# Nanobody design against NADPH-dependent ferric-chelate reductase

Target, NADPH-dependent ferric-chelate reductase: MNNAKSGFTLARRPLELRFRTLTLAAREWIAPDFVRVRLTGSDLAGFDSLGADDHMRLFFVDAPTDSVEELRAAPSREYTPLAWGEDWLDVEFAVHGDEGVAAPWAATAPLGSVVGVGGPRGSLVLEGEPDGWLLAGDETAIPAIRRFAARIPAGVPARIAIEVRGAEHELALDAPVPVEWIHRGGAPAGSVLTEFLGALAEADRPGEAPFVFVAAESSIVKPGRALLERWGVDTAQAIVKGYWKRGEAEYHAPH

Starting nanobody, numbered sequentially along the chain: QVQLVESGGGLVQTGDSLRLSCAASGRTDSIYFMGWFRQAPGKERELVAAILWSYGYAYYADFAKGRFTISRDNAKNMLYLRMSSLKPEDTAVYYCAALEKPSTFEGESDYNYWGQGTQVTVSS

Predicted structure:
């Protein structure tokens, strides 16, 4: 596949790395296992995130603290910034019943709880105009998918596929095409999304040189890369990542 | 609609333990949180503990930490509160509550359905 045919690039852009102390101001459950929180604080002045797949690190404490040192030492996990303003930041959490600290905190931390936020330290920015889009993932990829979907022009071929547990776990997502919701039921995470990706033939490719984003439980990486090969998509023009790993409470995806 | 029925209240002595139960029926598939509240005479209803119904993550008010345990049995649609090391100040009517679609879960106004309550009295 020749890069001269694609209408876009993925470019790394640095951001100023900052550690911020923020406060949990609000919580909203938007599906049975999916919660949106609003963090607030004046430390958000100058916060920015240039790429839809950006990650910042949240540091979770179980008791009030004034100590930045205690926050920096706390257990931490990576999350995608969803939306922000001058003094607020929204983050969405998938709640999978894992052994980690993040899901219990997102579900049950009292309003007013302090949280540390580090980064993002940099962005991978989609520059240009892809002639097609594939966005695929599980609940953990929904924030990135929301941000990518907002970039899709009307009339450009696109497919958006999201694996959730069942129909009652579908949620509102603004996009120029309907979301293809994939229900895993009791099956292992990623297994039904893997089947969906495997069933995509060359004729199913949106456009000639699409942008491809695939992110879910780490087992998705192999079928995601197989899709890139099948569609002739350069790996430098796609994002295929594991966002979490079954059985690993502190999984950290390679960047 | 969700119907909630508490049981297990009674008169006990300081230091005793007691287990409250709450049977949930009706449209229980829509429940996000369940909780125990209590109301002493002349006081506002206050949260004791809450549990995320699907995954079992629990929250406890400060006075309950270390003494009370909230738990659930999804298969039987049962909510429990095990109370130990009871004190006279734990005397109250205890209420089971269910919440369908929360922004918060700590206030009584957050909850959609309520039981009729069960009295717990702790004598000195």
């Amino acid at each position: 596949m020749n890069n001269a045919k694609s209408g876009f690039t993925l470019a790394r852009r640095p951001l100023e790395l900052r550690f911020r102390t923020l406060t949990l101001a609000a919580r909203e459950w938007i599906a049975p296992d999916f919660v949106r929180v609003r963090l607030t604080g004046s430390d958000l002045a100058g916060f920015d995130s240039l790429g839809a797949d950006d990650h910042m690190r949240l540091f979770f404490v179980d008791a009030p603290t004034d100590s930045v040192e205690e926050l920096r030492a706390a257990p931490s996990r990576e999350y995608t910034p969803l939306a922000w303003g001058e003094d607020w930041l929204d983050v969405e959490f998938a709640v999978h019943g894992d052994e980690g600290v993040a899901a219990p905190w997102a579900a049950t931390a009292p309003l007013g709880s302090v949280v540390g936020v580090g980064g993002p330290r940099g962005s991978l920015v989609l520059e240009g105009e892809p002639d097609g889009w594939l966005l695929a993932g599980d609940e953990t990829a929904i924030p990135a998918i929301r941000r990518f979907a907002a970039r899709i022009p009307a009339g450009v071929p696109a497919r958006i596929a999201i694996e959730v547990r069942g129909a009652e776990h579908e949620l509102a997502l603004d996009a120029p095409v309907p979301v293809e919701w994939i229900h895993r039921g009791g099956a292992p995470a990623g297994s039904v999304l893997t089947e969906f990706l495997g069933a995509l033939a060359e004729a199913d490719r949106p456009g000639e040189a699409p942008f491809v984003f695939v992110a879910a439980e780490s087992s998705i990486v192999k079928p995601g890369r197989a899709l890139l090969e099948r569609w002739g998509v350069d790996t430098a023009q796609a994002i295929v990542k594991g966002y979490w790993k079954r059985g690993e409470a502190e999984y950290h995806a390679p960047h | 609609q969700v119907q909630l029925v508490e049981s297990g209240g009674g008169l006990v002595q300081t230091g005793d333990s007691l287990r409250l139960s709450c049977a949930a029926s009706g449209r229980t598939d829509s429940i996000y949180f369940m909780g125990w509240f209590r109301q002493a005479p002349g006081k506002e209803r206050e949260l004791v503990a809450a549990i995320l119904w699907s995954y079992g993550y629990a929250y406890y008010a400060d006075f309950a930490k270390g003494r009370f345990t909230i738990s659930r049995d999804n298969a039987k649609n049962m909510l429990y509160l095990r109370m130990s090391s009871l004190k006279p100040e734990d005397t109250a009517v205890y209420y089971c509550a269910a919440l369908e679609k929360p922004s918060t879960f700590e206030g009584e106004s957050d909850y959609n359905y309520w039981g009729q309550g069960t009295q717990v009295t702790v004598s000195s």

The structures and binding effects described here may be plausible, but all are computed rather than measured.

## Around target Trp29

The first mutant combines Tyr32Ile in CDR1 with Leu52Asn in CDR2, and predicted affinity falls sharply. In the starting design, binder Tyr32 lies against target Trp29, Ala31 and Pro32, while binder Leu52 also meets Trp29. The mutant has no reliable placement, perhaps because both substitutions strip cover from that tryptophan.

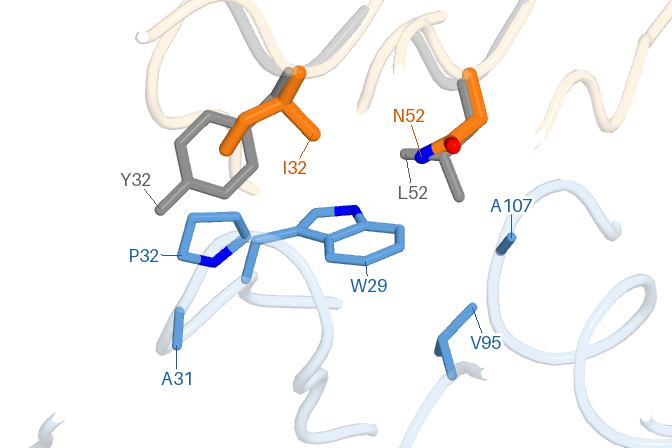
Tyr32Ile and Leu52Asn near target Trp29, Ala31 and Pro32, with old side chains gray, new ones orange and target residues blue. Throughout, dashed lines are the polar contacts of just the one model drawn; the description keeps to bonds found in a majority of the models.

Pairing Leu52Asn with Ser103Gly in CDR3 makes the modelled interaction much stronger. Binder Asn52 only grazes target Trp29 and Pro32, but Gly103 forms a main-chain hydrogen bond with the Trp29 backbone, where serine had no stable contact. Glycine's flexibility may allow this approach, although neither substitution is tested alone. Binder Arg27 and Ser30 also reach target Glu168, while binder Tyr55, Tyr59 and Pro102 lose some packing. This mutant becomes the parent.

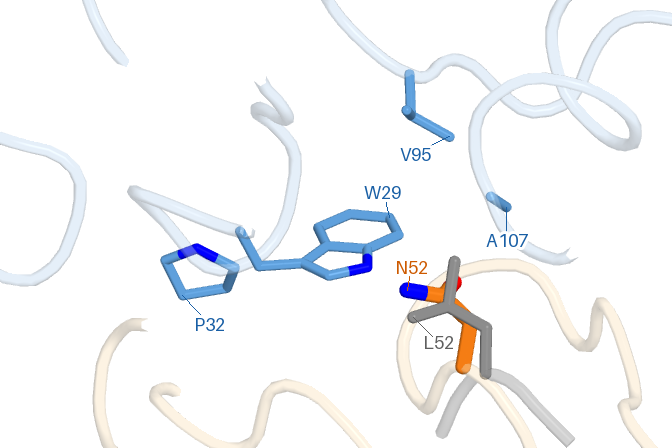
Leu52Asn beside target Trp29 and Pro32.

Tyr32His is predicted to be beneficial. The smaller ring keeps target Trp29 and Pro32 but releases Ile30 and Ala31. Binder Pro102 now meets target Trp29 and Ala31, and binder Tyr59 regains target Pro110, suggesting that histidine lets the loops settle more closely. The Glu168 contacts disappear, so they seem dispensable. His32 is carried forward.

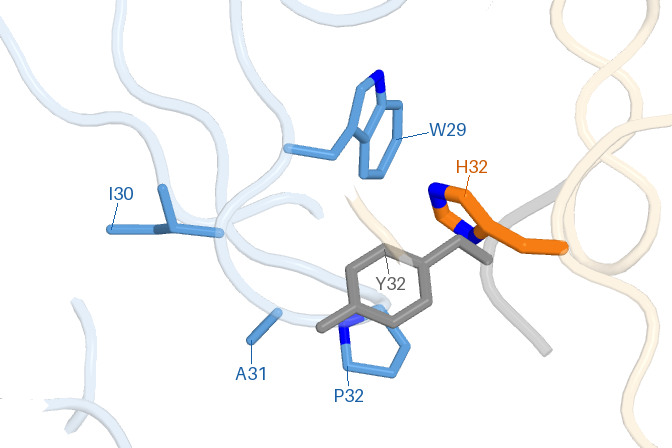
Tyr32His against target Trp29, Ile30, Ala31 and Pro32.

## CDR2 and the target helix

Tyr57Arg with Gly103Arg is predicted to be highly deleterious. The parent's Tyr57 rests against target Val95 and the helical Ala103, Pro104 and Ala107, and hydrogen-bonds to the Asp98 backbone. The mutant cannot be placed with confidence. One arginine brings charge to a nonpolar patch and the other may crowd the backbone pairing at target Trp29, so either could be responsible.

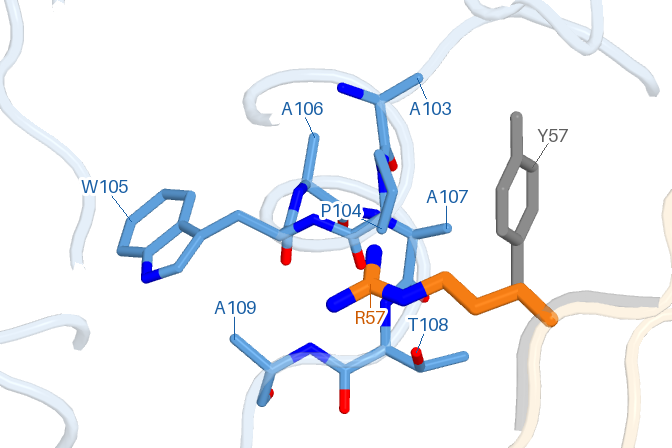
Tyr57Arg, overlaid on the parent's pose, near target Ala103, Pro104 and Ala107.

On its own, Tyr57Lys is predicted to diminish binding greatly. The tyrosine's helix contacts give way to an uncertain pose, isolating binder position 57 as sensitive. A flexible, charged chain is probably a poor replacement for a flat ring against alanine and proline.

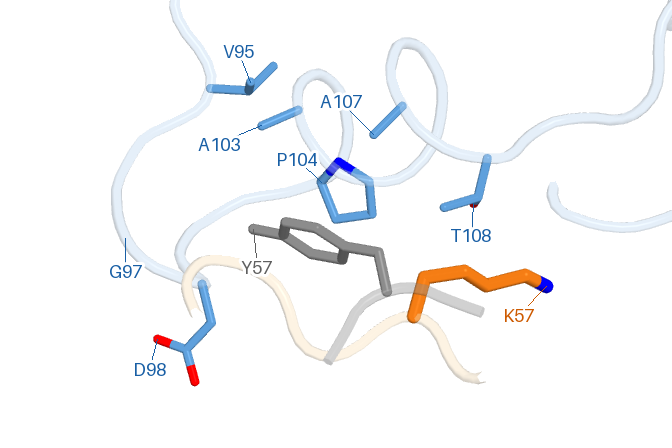
Tyr57Lys among target Val95, Asp98, Ala103, Pro104 and Ala107.

With Tyr55Lys and Tyr57Phe together, predicted affinity drops steeply. Binder Tyr55 covers the target loop of Val95, His96 and Gly97 in the parent, and the mutant finds no dependable binding mode. Phenylalanine keeps the ring at position 57 but lacks the hydroxyl, whose importance cannot be separated here from the lysine's effect.

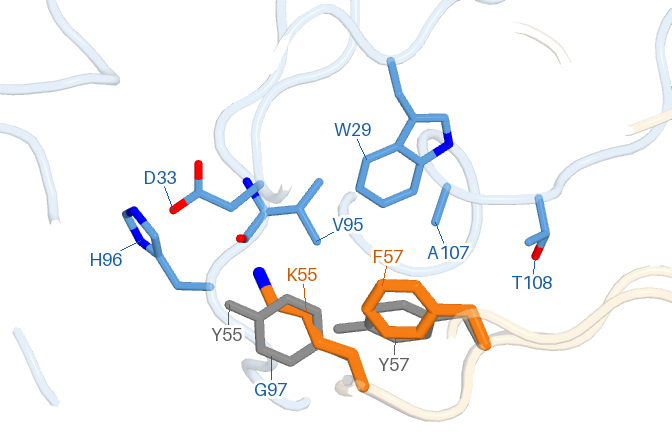
Tyr55Lys and Tyr57Phe, overlaid on the parent's pose, near target Val95, His96, Gly97 and Ala107.

## Toward target Arg27 and Thr108

Asn52Ile with Phe105Trp is predicted to be neutral. Binder Ile52 makes fuller contact with target Trp29 than asparagine does. Binder Trp105 keeps phenylalanine's contacts with target Arg27 and Thr108 and adds a hydrogen bond to the Ala107 backbone. Binder His32 and Tyr55 gain hydrogen bonds too, while Tyr57 leaves target Val95. The added contacts bring no evident benefit, and the parent stays.

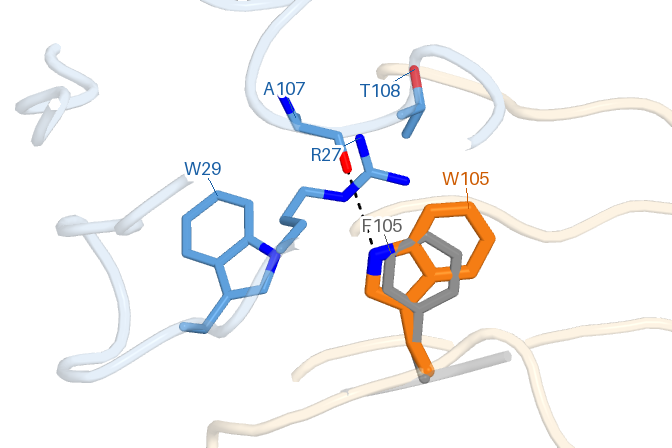
Phe105Trp near target Arg27, Ala107 and Thr108.

The modelled interaction becomes far weaker with Thr104Val and Glu106Arg. In the parent, binder Thr104 only brushes target Arg27, whereas Glu106 forms a salt bridge with it. The mutant has no convincing pose. Turning that attraction into repulsion is the likelier cause, though valine may contribute.

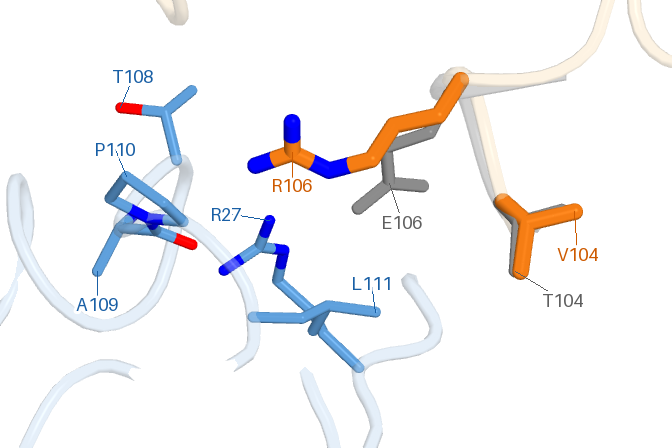
Thr104Val and Glu106Arg, overlaid on the parent's pose, near target Arg27 and Thr108.

## Binder positions 32 and 103

His32Tyr combined with Gly103Asp is predicted to be severely damaging. No credible complex remains to preserve His32's contacts with target Trp29 and Pro32 or Gly103's backbone bond. The second mutant fares well with Tyr32 and differs from this one only at position 103, which implicates aspartate. Its side chain may obstruct the close main-chain approach.

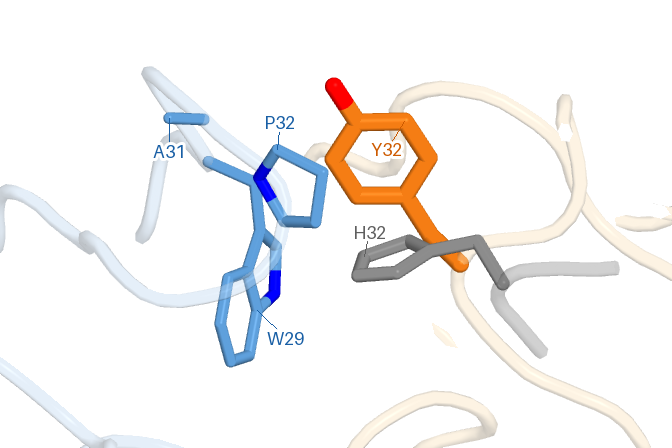
His32Tyr beside target Trp29, Ala31 and Pro32.

Predicted affinity also falls heavily for His32Met with Gly103Lys. The same contacts around target Trp29 are at stake, and the pose is again unresolved. Methionine removes a ring and lysine adds bulk where glycine has none. The result fits a preference for glycine but says little about methionine alone.

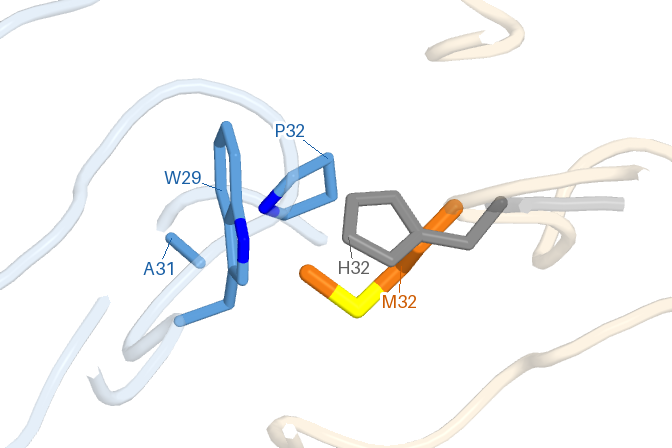
His32Met beside target Trp29, Ala31 and Pro32.

## The CDR2 and CDR3 contact surfaces

Tyr55Lys alone is predicted to be strongly deleterious. Without the binder's ring against target Val95, His96 and Gly97, the complex is no longer modelled reliably. This parent, with Asn52 making little contact, appears to depend on that packing. The substitution is also enough to account for the earlier Tyr55Lys and Tyr57Phe result, leaving phenylalanine an open question.

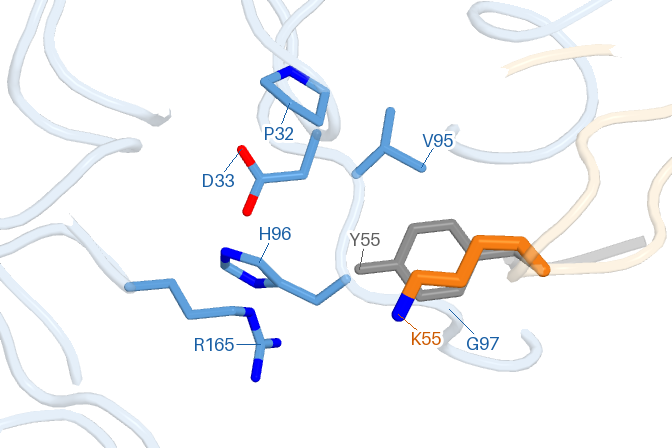
Tyr55Lys, overlaid on the parent's pose, near target Asp33, Val95, His96 and Gly97.

Introducing Pro102Met and Phe105Asn makes the modelled interaction much weaker. The parent's Pro102 fits against target Trp29, Ala31 and Pro32, and its Phe105 against target Arg27 and Thr108. The mutant's placement is uncertain. Losing proline may loosen CDR3, while asparagine offers far less nonpolar surface than phenylalanine.

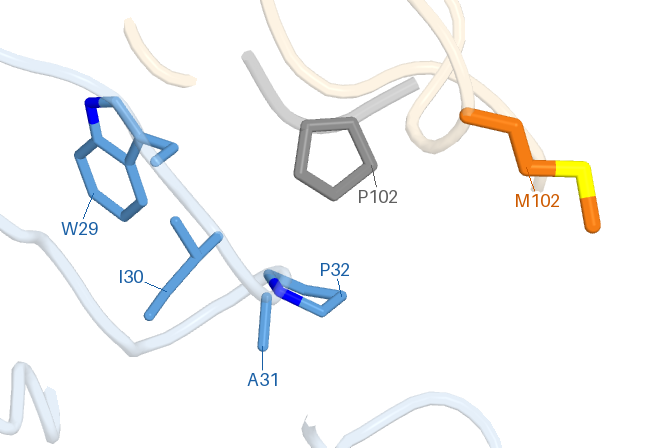
Pro102Met, overlaid on the parent's pose, near target Trp29, Ala31 and Pro32.

Asn52Ala with Tyr57Met is predicted to diminish binding markedly. No trustworthy pose emerges. Binder Asn52 has little contact with target Trp29 to lose, so suspicion falls on removing Tyr57 from the helix. A flexible hydrophobic chain may not replace its ring, though alanine could share the blame.

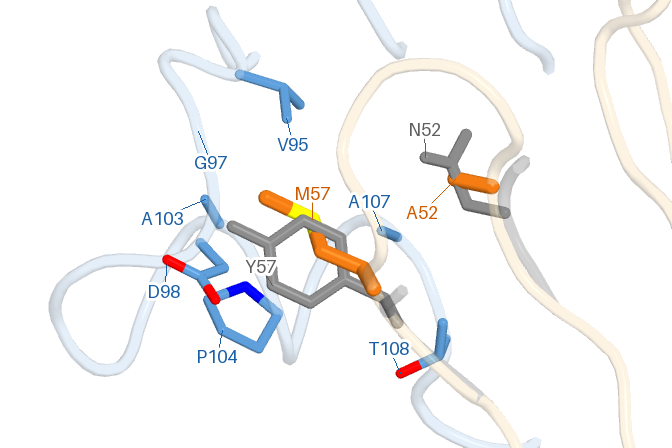
Tyr57Met and Asn52Ala, with target Val95, Ala103, Pro104 and Ala107.

For Asn52Leu with Tyr55Lys, predicted affinity rises. Binder Leu52 restores packing against target Trp29, and binder His32 gains a hydrogen bond to the target Pro32 backbone. Lys55 retains only target His96 from tyrosine's contacts. This mutant differs from the Tyr55Lys single mutant only at position 52, so leucine reverses that predicted loss, perhaps by anchoring CDR2 more firmly. Whether lysine itself helps is untested. Both substitutions enter the parent.

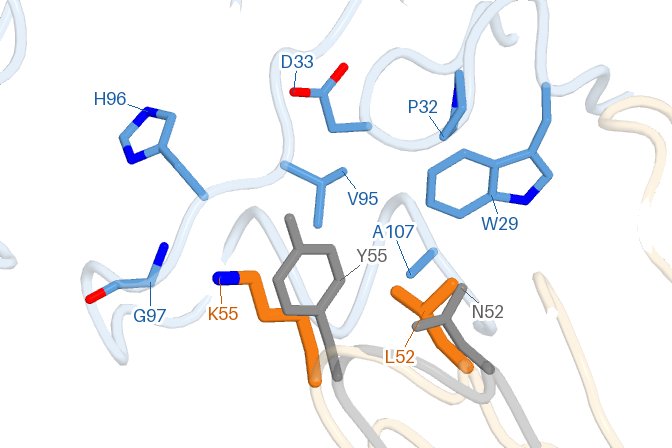
Asn52Leu and Tyr55Lys near target Trp29, Val95, His96 and Gly97.

Phe33Ala with Tyr59Leu is predicted to be very damaging. In the parent, binder Phe33 spans target Trp29 and Thr108, and binder Tyr59 covers target Thr108 and Pro110. The mutant lacks a well-defined pose, plausibly because both rings around Thr108 are gone, but their contributions cannot be separated.

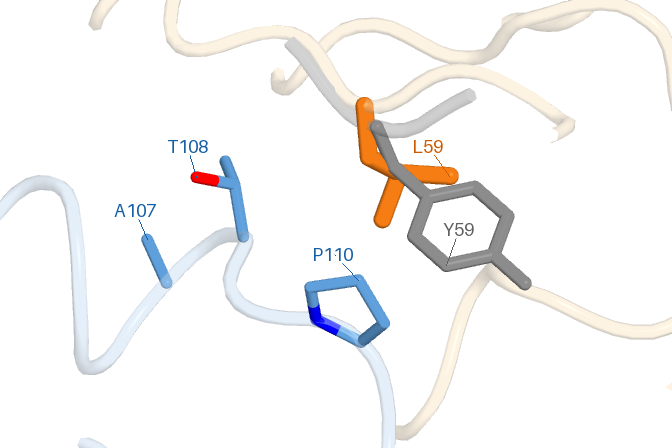
Tyr59Leu near target Ala107, Thr108 and Pro110.

## What the target wants from a binder

The best design is the parent produced by Asn52Leu and Tyr55Lys. It differs from the start by Tyr32His, Tyr55Lys and Ser103Gly, with a confidently modelled interface and much higher predicted affinity.

Final nanobody: QVQLVESGGGLVQTGDSLRLSCAASGRTDSIHFMGWFRQAPGKERELVAAILWSKGYAYYADFAKGRFTISRDNAKNMLYLRMSSLKPEDTAVYYCAALEKPGTFEGESDYNYWGQGTQVTVSS

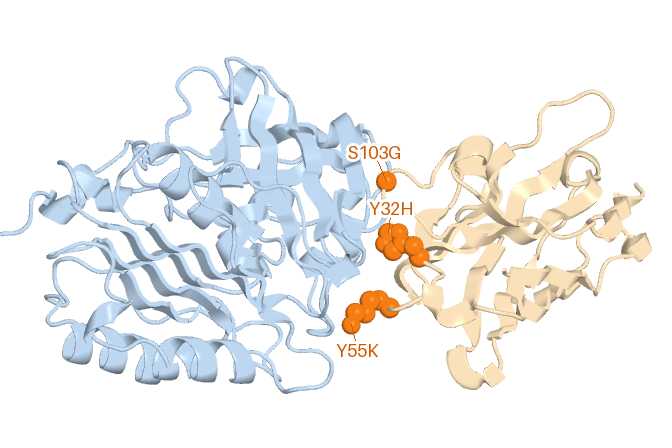
The final complex, with the target pale blue, the binder pale orange and side chains that differ from the start as orange spheres.

The predictions favor surrounding target Trp29 with rings and nonpolar side chains: binder His32, Phe33, Leu52 and Pro102. Histidine is preferred to tyrosine at position 32, and glycine at 103 appears to let the backbones pair.

Along the target helix and adjoining loop, the models favor aromatic cover, with binder Tyr57 against target Ala103, Pro104 and Ala107, and binder Tyr59 against target Thr108 and Pro110. Target Arg27 is served by binder Phe105 and the acidic Glu106. Support for positions 33, 59, 102, 105 and 106 comes only from contacts and paired substitutions.

The predictions argue against lysine at binder position 57, aspartate at 103 and, less directly, long basic side chains at 103 or a positive charge at 106. Lysine at 55 is favored in combination with Leu52 and should be avoided with Asn52.